The starting design was a 91-residue minibinder that rested two helices against a bacterial NIPSNAP family protein.

Target: MTMLCIIRYEIDPFQRDAFKHYAEQWGRIIPRCGGHLVGYFLPWQGTNYVGWGLIALESLSAYETYQERLRQDPDAQKNFAFAHEKRFISKEERNFVEVVDGTFDIPAMKP

Starting binder: GLTIKDLERIYKRLEKSKDAKAAAREFLDKLEEYARQNPGEEDNFRFLYSIMDLAGLVKKAKDPEITERFKAFAKKNAEPFYYYHLVPMLQ

Backbone model:
């Protein structure tokens, strides 16, 4: 069953570019660790401080494998350290949702 | 009670300390106090930054007892995703 990890970020609006850099690193790291990155999304209209990261996974087992690979990835550690140094995230909420069949088609996830 | 700003101020003092073990113990005590006063702070990234600050002090202390205390604290108080990224910082 396809699941989606939805990450809602509240970010410092004066550090939007730092969050963008952070997201660009995840754009390279997440796929090589087995996550099916749907995307990272910057605030545009509405708020100036809410960003999103969406990662699709085939199963809980796939999520566990993905987390283990992330934990061991040196660039993930560096990206995490970058966020610690710059402190641009004030709040982060992770929600895991079940995808309704037929409403989600990401070819990279369906080998 | 303790605030995030208090923790930031305390950390700035402790990061300059020449007694790495005492600094790590003091900051761990302060974070434990904060966590008791403020349950449910797992998604508060400002608290997570203080936990990461503590990880740095624990690494400098190079003391197994302090390290194990930190791991137990972080497992209880950091969002699970971030707990697994904090442990490699100590090694």
């Amino acid at each position: 069953m396809t699941m989606l990890c939805i990450i809602r970020y509240e970010i410092d609006p004066f550090q939007r570019d730092a969050f963008k850099h952070y997201a660009e690193q995840w754009g390279r790291i997440i796929p090589r660790c087995g996550g099916h990155l749907v995307g990272y999304f910057l605030p545009w209209q509405g708020t100036n401080y809410v960003g999103w990261g969406l990662i699709a996974l085939e199963s809980l087992s796939a999520y566990e494998t993905y987390q283990e690979r992330l934990r061991q990835d040196p660039d993930a550690q560096k990206n995490f350290a970058f966020a610690h140094e710059k402190r641009f995230i004030s709040k982060e909420e992770r929600n895991f949702v079940e995808v309704v069949d037929g409403t989600f088609d990401i070819p990279a996830m369906k080998p | 009670g303790l605030t995030i700003k208090d923790l930031e101020r305390i950390y700035k003092r402790l990061e300059k300390s020449k007694d790495a073990k005492a600094a790590a113990r003091e900051f761990l005590d302060k974070l434990e106090e904060y966590a008791r006063q403020n349950p449910g702070e797992e998604d508060n990234f400002r608290f997570l930054y203080s936990i990461m600050d503590l990880a740095g002090l624990v690494k400098k202390a190079k003391d197994p007892e302090i390290t194990e205390r930190f791991k137990a604290f972080a497992k209880k108080n950091a969002e699970p995703f971030y707990y697994y990224h904090l442990v490699p910082m100590l090694q």

Binder helix 3 lay along the target's His84 and the loop and strand running from Arg87 to Glu92. Helix 5 covered the target's Leu70, Arg71 and Phe80, and reached Glu92 and Arg94. All structures and binding effects described here were computed rather than measured. Each design added swaps to the parent sequence, the best binder up to that point.

## Design 1: D53G + Y84F

The binder's Asp53 hydrogen-bonded to target His84 and formed a salt bridge with Arg87, while its Tyr84 leaned on target Arg71. The pair ranked far lower, with no reliable pose. Glycine removes the charge and favors helices poorly, so it probably mattered more than the lost tyrosine hydroxyl, though neither swap was tested alone.

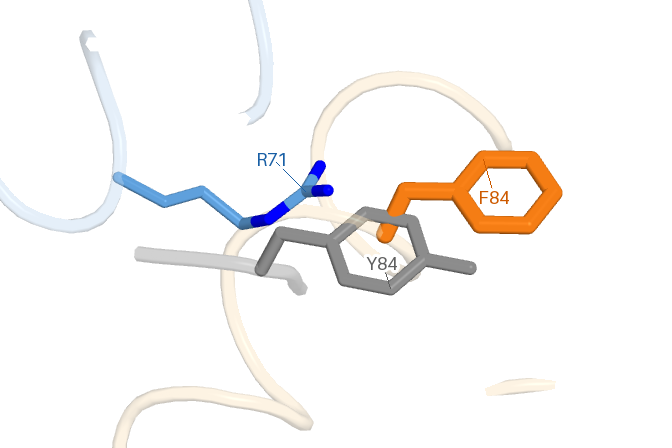
Y84F beside target Arg71, with the old side chain gray, the new one orange and target residues blue. Dashes in these pictures mark polar contacts in a single prediction; the description keeps to bonds found in a majority of the models.

## Design 2: R46E

Arg46, on helix 3, only grazed target Ser90. Reversing its charge was predicted to be tolerated, and the parent stayed. Glu46 rested against Ser90, a neutral residue unlikely to care much about charge.

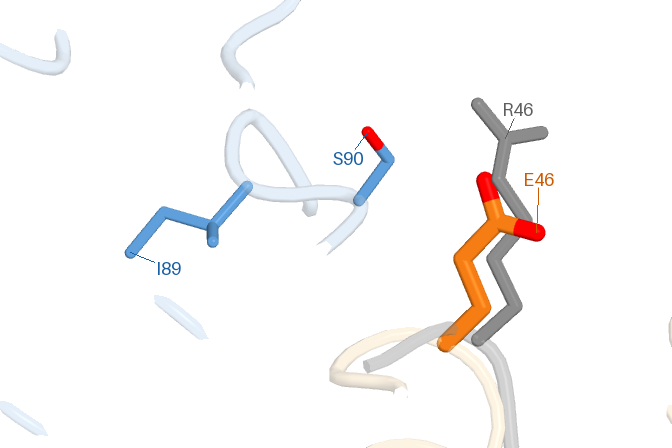
R46E near target Ile89 and Ser90.

## Design 3: P88N

Pro88, on helix 5, sat against target Arg71. Asparagine outperformed it in silico and entered the parent sequence. Asn88 hydrogen-bonded to the Arg71 backbone, which proline cannot do, and this likely helped. Elsewhere, binder Asp43 gained a salt bridge with target Lys91, while His85 lost touch with target Leu70.

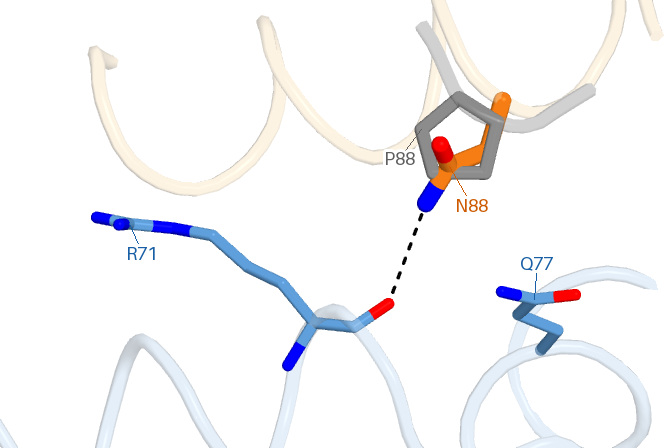
P88N with target Arg71 and Gln77.

## Design 4: N88Q

This swap lengthened the amide that bonded to the target's Arg71 backbone. The ranking hardly moved, so Asn88 remained. Gln88 kept that bond and added one to target Gln77, without evident benefit.

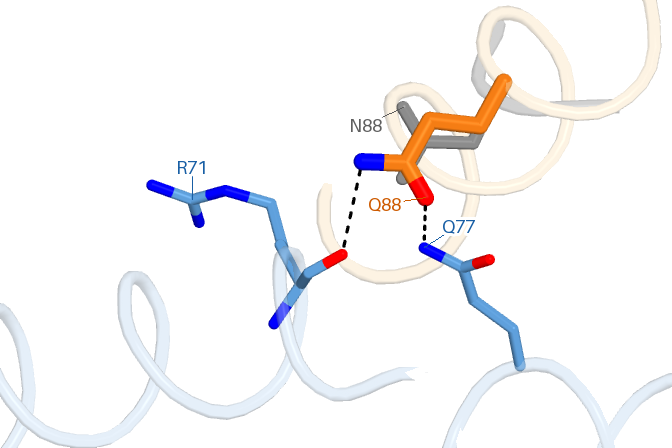
N88Q with target Arg71 and Gln77.

## Design 5: D53H + H85Q

Asp53 linked to target His84 and Arg87, and the binder's His85 touched target Phe80. Replacing both was predicted to be severely damaging, and no dependable pose emerged. Histidine cannot supply the negative charge that paired with Arg87, although Gln85 may share the blame.

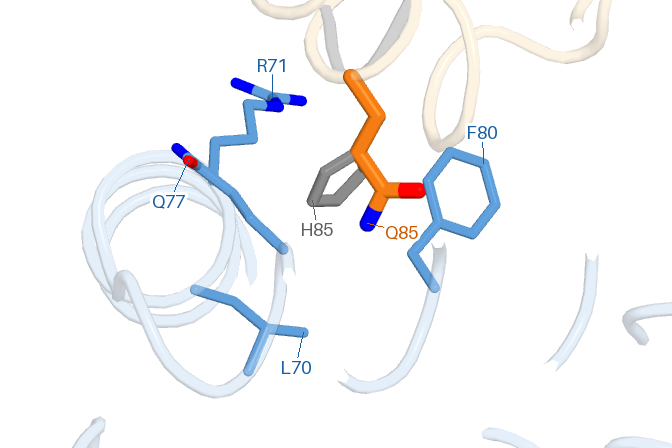
H85Q laid onto the earlier design's pose, with target Leu70, Arg71, Gln77 and Phe80.

## Design 6: R46D + D53L

In the parent, Arg46 lay against target Ser90, and Asp53 still held His84 and Arg87. This design underperformed badly in silico, leaving its placement uncertain. Since position 46 had accepted an acid before, the likelier cause was leucine, which can make neither of Asp53's polar bonds.

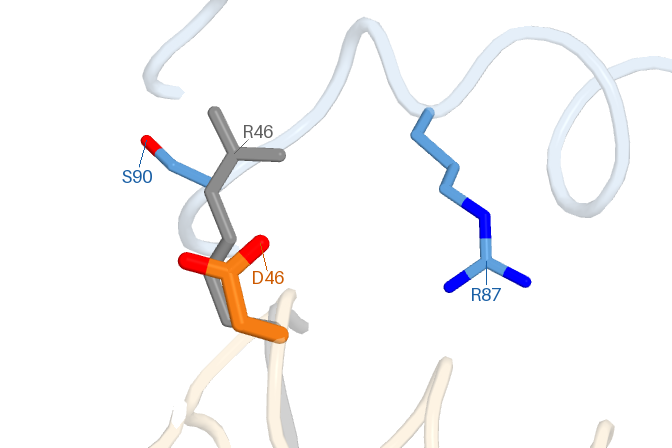
R46D laid onto the earlier design's pose, with target Arg87 and Ser90.

## Design 7: D43N + H85R

Asp43, in a binder loop, paired with target Lys91 and shared a backbone hydrogen bond with Glu92, but sat near the like-charged Glu93. His85 touched target Phe80. Together the swaps were expected to reduce affinity and were dropped. Asn43 kept the backbone bond and contacted Glu93 but gave up the salt bridge, while Arg85 still met Phe80. The lost bridge, or a new positive charge near target Arg71, could be responsible.

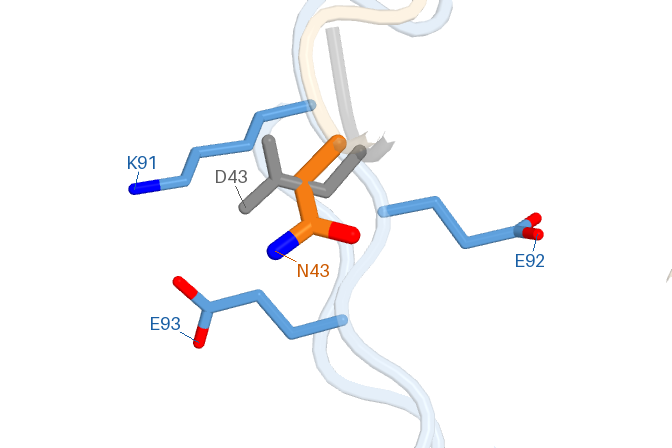
D43N with target Lys91, Glu92 and Glu93.

## Design 8: H85M

Here His85, the binder residue against target Phe80, changed alone. Methionine was predicted to stabilize the complex and was carried forward. It nestled among target Arg71, Ala76, Gln77 and Phe80, with a backbone hydrogen bond to Gln77. Binder Met89 also reached Phe80, though Phe81 left target Arg94. A flexible, nonpolar chain seemed to fill this space better than the histidine ring.

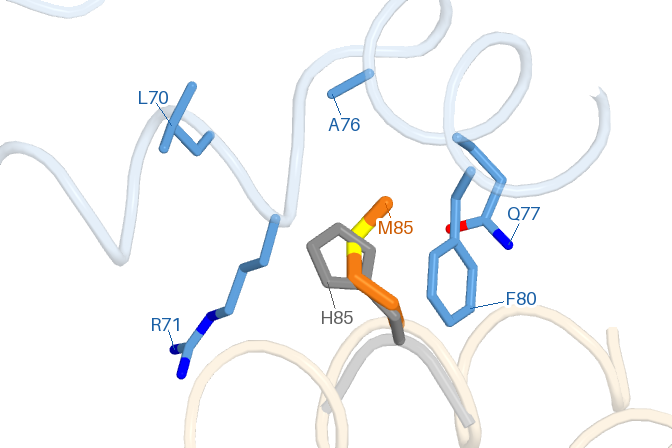
H85M among target Leu70, Arg71, Ala76, Gln77 and Phe80.

## Design 9: D53P + F81M

Asp53 bonded to target His84 and Arg87, while Phe81 on helix 5 covered target Gln67 and Leu70. The combination ranked far below the parent and could not be placed with confidence. Proline removes the acid and probably distorts helix 3, so little can be concluded about Met81.

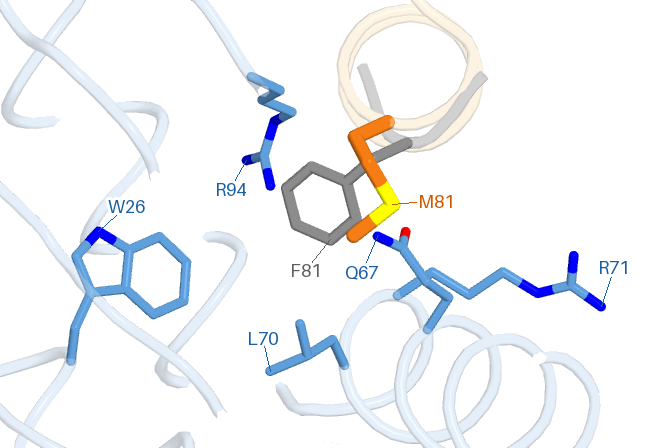
F81M laid onto the earlier design's pose, with target Trp26, Gln67, Leu70, Arg71 and Arg94.

## Design 10: R46E + M85E

Arg46 touched target Ser90, and Met85 filled the space between Arg71, Ala76, Gln77 and Phe80. The two glutamates were predicted to destabilize the complex greatly. Glu46 kept its contact, but Glu85 retained only Phe80. Asn88 also lost its bond to target Arg71, and Met89 left Phe80. A charge probably suits this largely nonpolar space poorly.

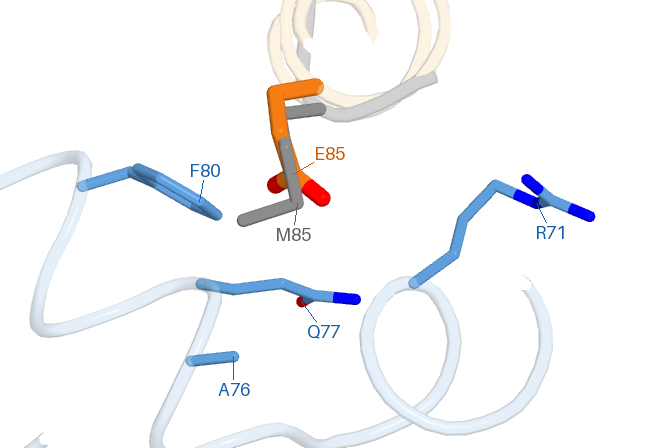
M85E with target Arg71, Ala76, Gln77 and Phe80.

## Design 11: R46E

The residue next to target Ser90 now changed alone, with Met85 in place. The result ranked level with the parent, which was retained. Glu46 still met Ser90, and binder Tyr82 gained a hydrogen bond to target Arg94. This pointed to M85E as the main cause of the previous design's fall.

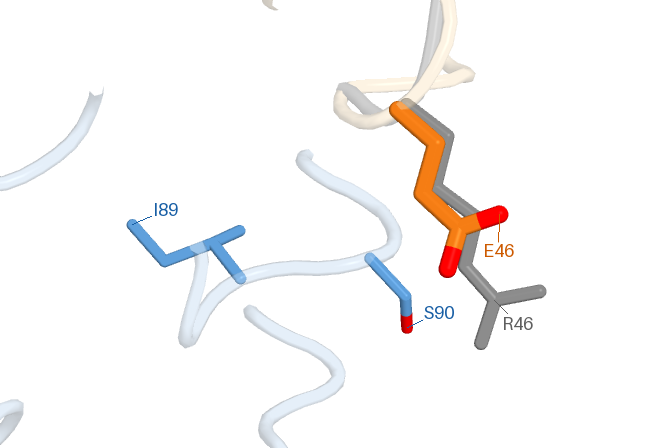
R46E beside target Ile89 and Ser90.

## Design 12: R46L + Y84W

Arg46 and Tyr84 rested on target Ser90 and Arg71, respectively. The pair was predicted to be tolerated but was not adopted. Leucine and tryptophan kept the same partners. Binder Phe81 gained contact with target Phe80, while Met85 lost Ala76 and Met89 lost Phe80. Both positions appeared permissive, though opposing effects could have cancelled.

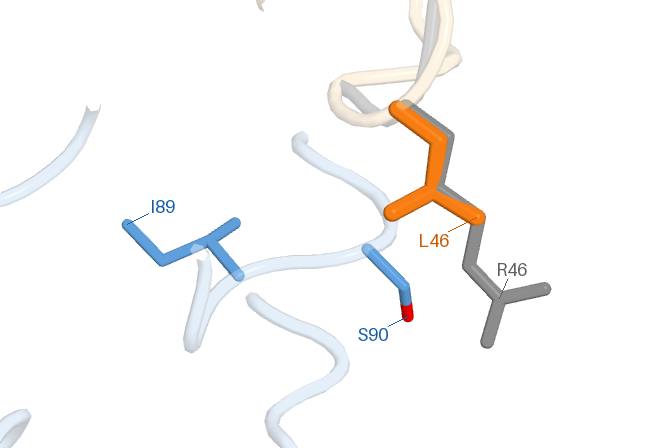
R46L near target Ile89 and Ser90.

## Design 13: F81G

This swap removed the ring covering target Gln67 and Leu70. It was expected to reduce affinity, so Phe81 stayed. Gly81 made no lasting contact, binder Met52 and Met89 slipped off target Phe80, and Met85 lost Ala76. The ring may have steadied the surrounding packing, and glycine may also have loosened helix 5.

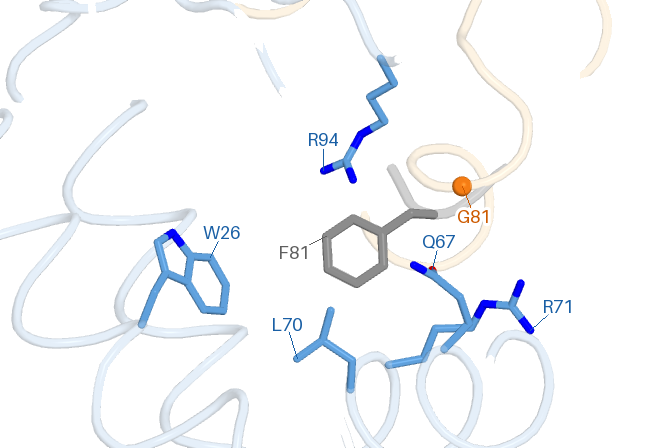
F81G with target Trp26, Gln67, Leu70, Arg71 and Arg94.

## Design 14: S50Q + M52Y

On helix 3, Ser50 had no consistent target partner, while Met52 touched target Phe80 and His84. The design outperformed the parent by a wide margin in silico and replaced it. Tyr52 spanned target Phe80, Ala81 and His84, and Gln50 brushed Arg87. Binder Leu48 took up contact with Phe80 as Met89 lost it, and Asp43 settled against Glu92. A broad ring plausibly suits this aromatic patch, but the gain belongs to the pair.

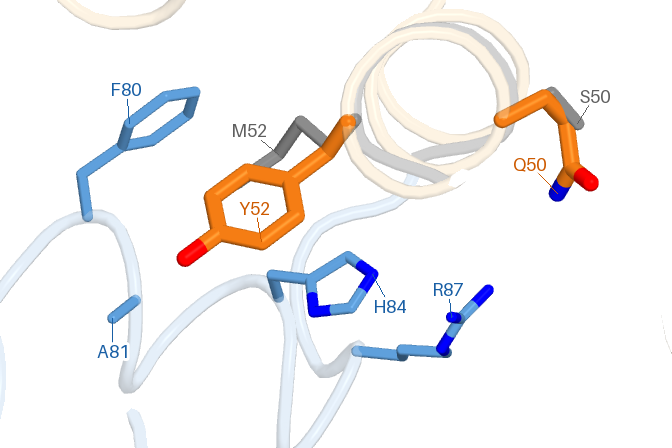
S50Q + M52Y with target Phe80, Ala81, His84 and Arg87.

## Design 15: Q50N

Gln50, in faint contact with target Arg87, was shortened by one carbon. The design ranked lower and was set aside. Asn50 no longer reached the target steadily, and Asp43 lost its packing against Glu92. These small changes hardly explain the drop, though asparagine's weaker preference for helices may have contributed.

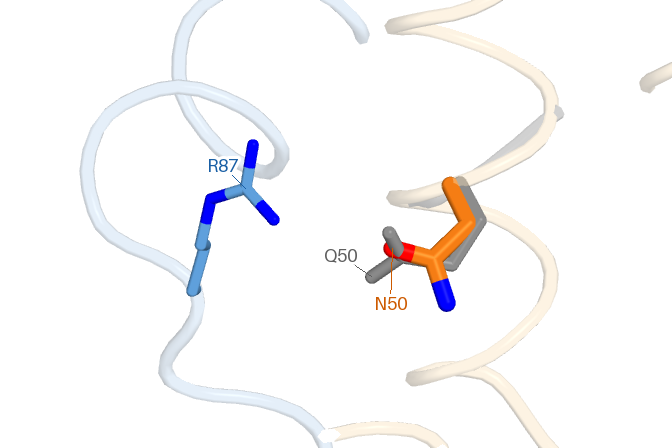
Q50N near target Arg87.

## Design 16: Y49P

The binder's Tyr49 lay against target His84, Arg87 and Ile89 and hydrogen-bonded to the backbone of Phe88 and Ile89. Proline was predicted to be highly damaging, and no trustworthy pose was found. It offers neither the ring nor the hydroxyl and may kink helix 3, so lost contacts and disturbed folding are both plausible causes.

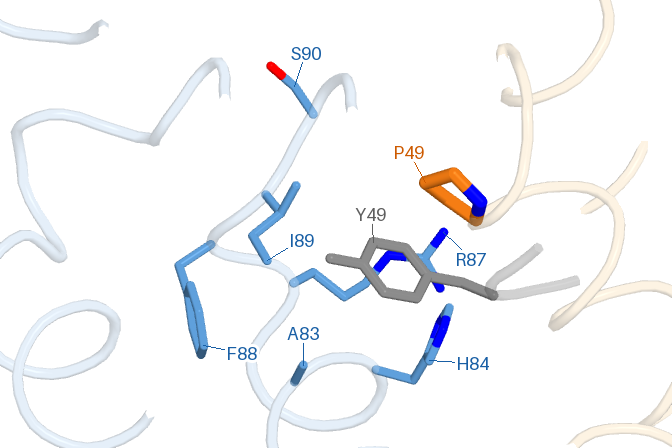
Y49P with target Ala83, His84, Arg87, Phe88, Ile89 and Ser90.

## What the target wants

The best sequence was design 14, carrying S50Q + M52Y + H85M + P88N. It ranked far above the start, with a confidently predicted interface.

Final binder: GLTIKDLERIYKRLEKSKDAKAAAREFLDKLEEYARQNPGEEDNFRFLYQIYDLAGLVKKAKDPEITERFKAFAKKNAEPFYYYMLVNMLQ

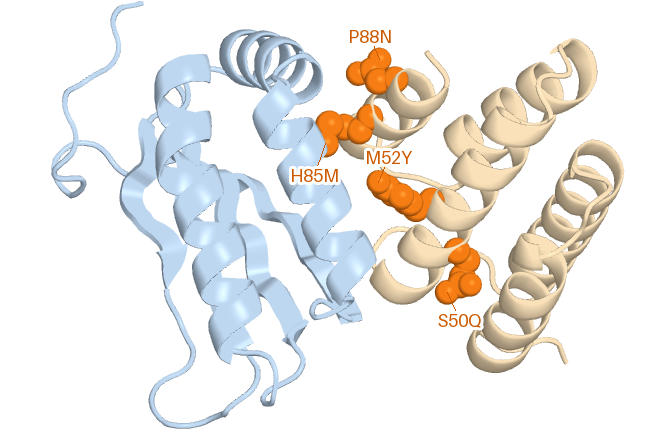
The final complex, with the target pale blue, the binder pale orange and side chains that differ from the start as orange spheres.

The predictions favor nonpolar cover around the target's Phe80 and Leu70. On the binder, that meant methionine at 85, phenylalanine at 81 and tyrosine at 52, the last introduced together with glutamine at 50. An amide at 88, either asparagine or glutamine, suited the target's Arg71 backbone.

They also favor keeping Tyr49 against the target's loop and Asp53 beside its His84 and Arg87. Every design lacking Asp53 fared far worse, though each carried a second swap. Binder Asp43 and Phe45 made backbone bonds to the target's strand, and Tyr82 bonded to its Glu92, but none was changed alone. Position 46 accepted varied chemistry, and 84 appeared to accept a larger ring.

The calculations argue against proline in helix 3, glycine at 81, asparagine at 50 and charge at 85, particularly glutamate.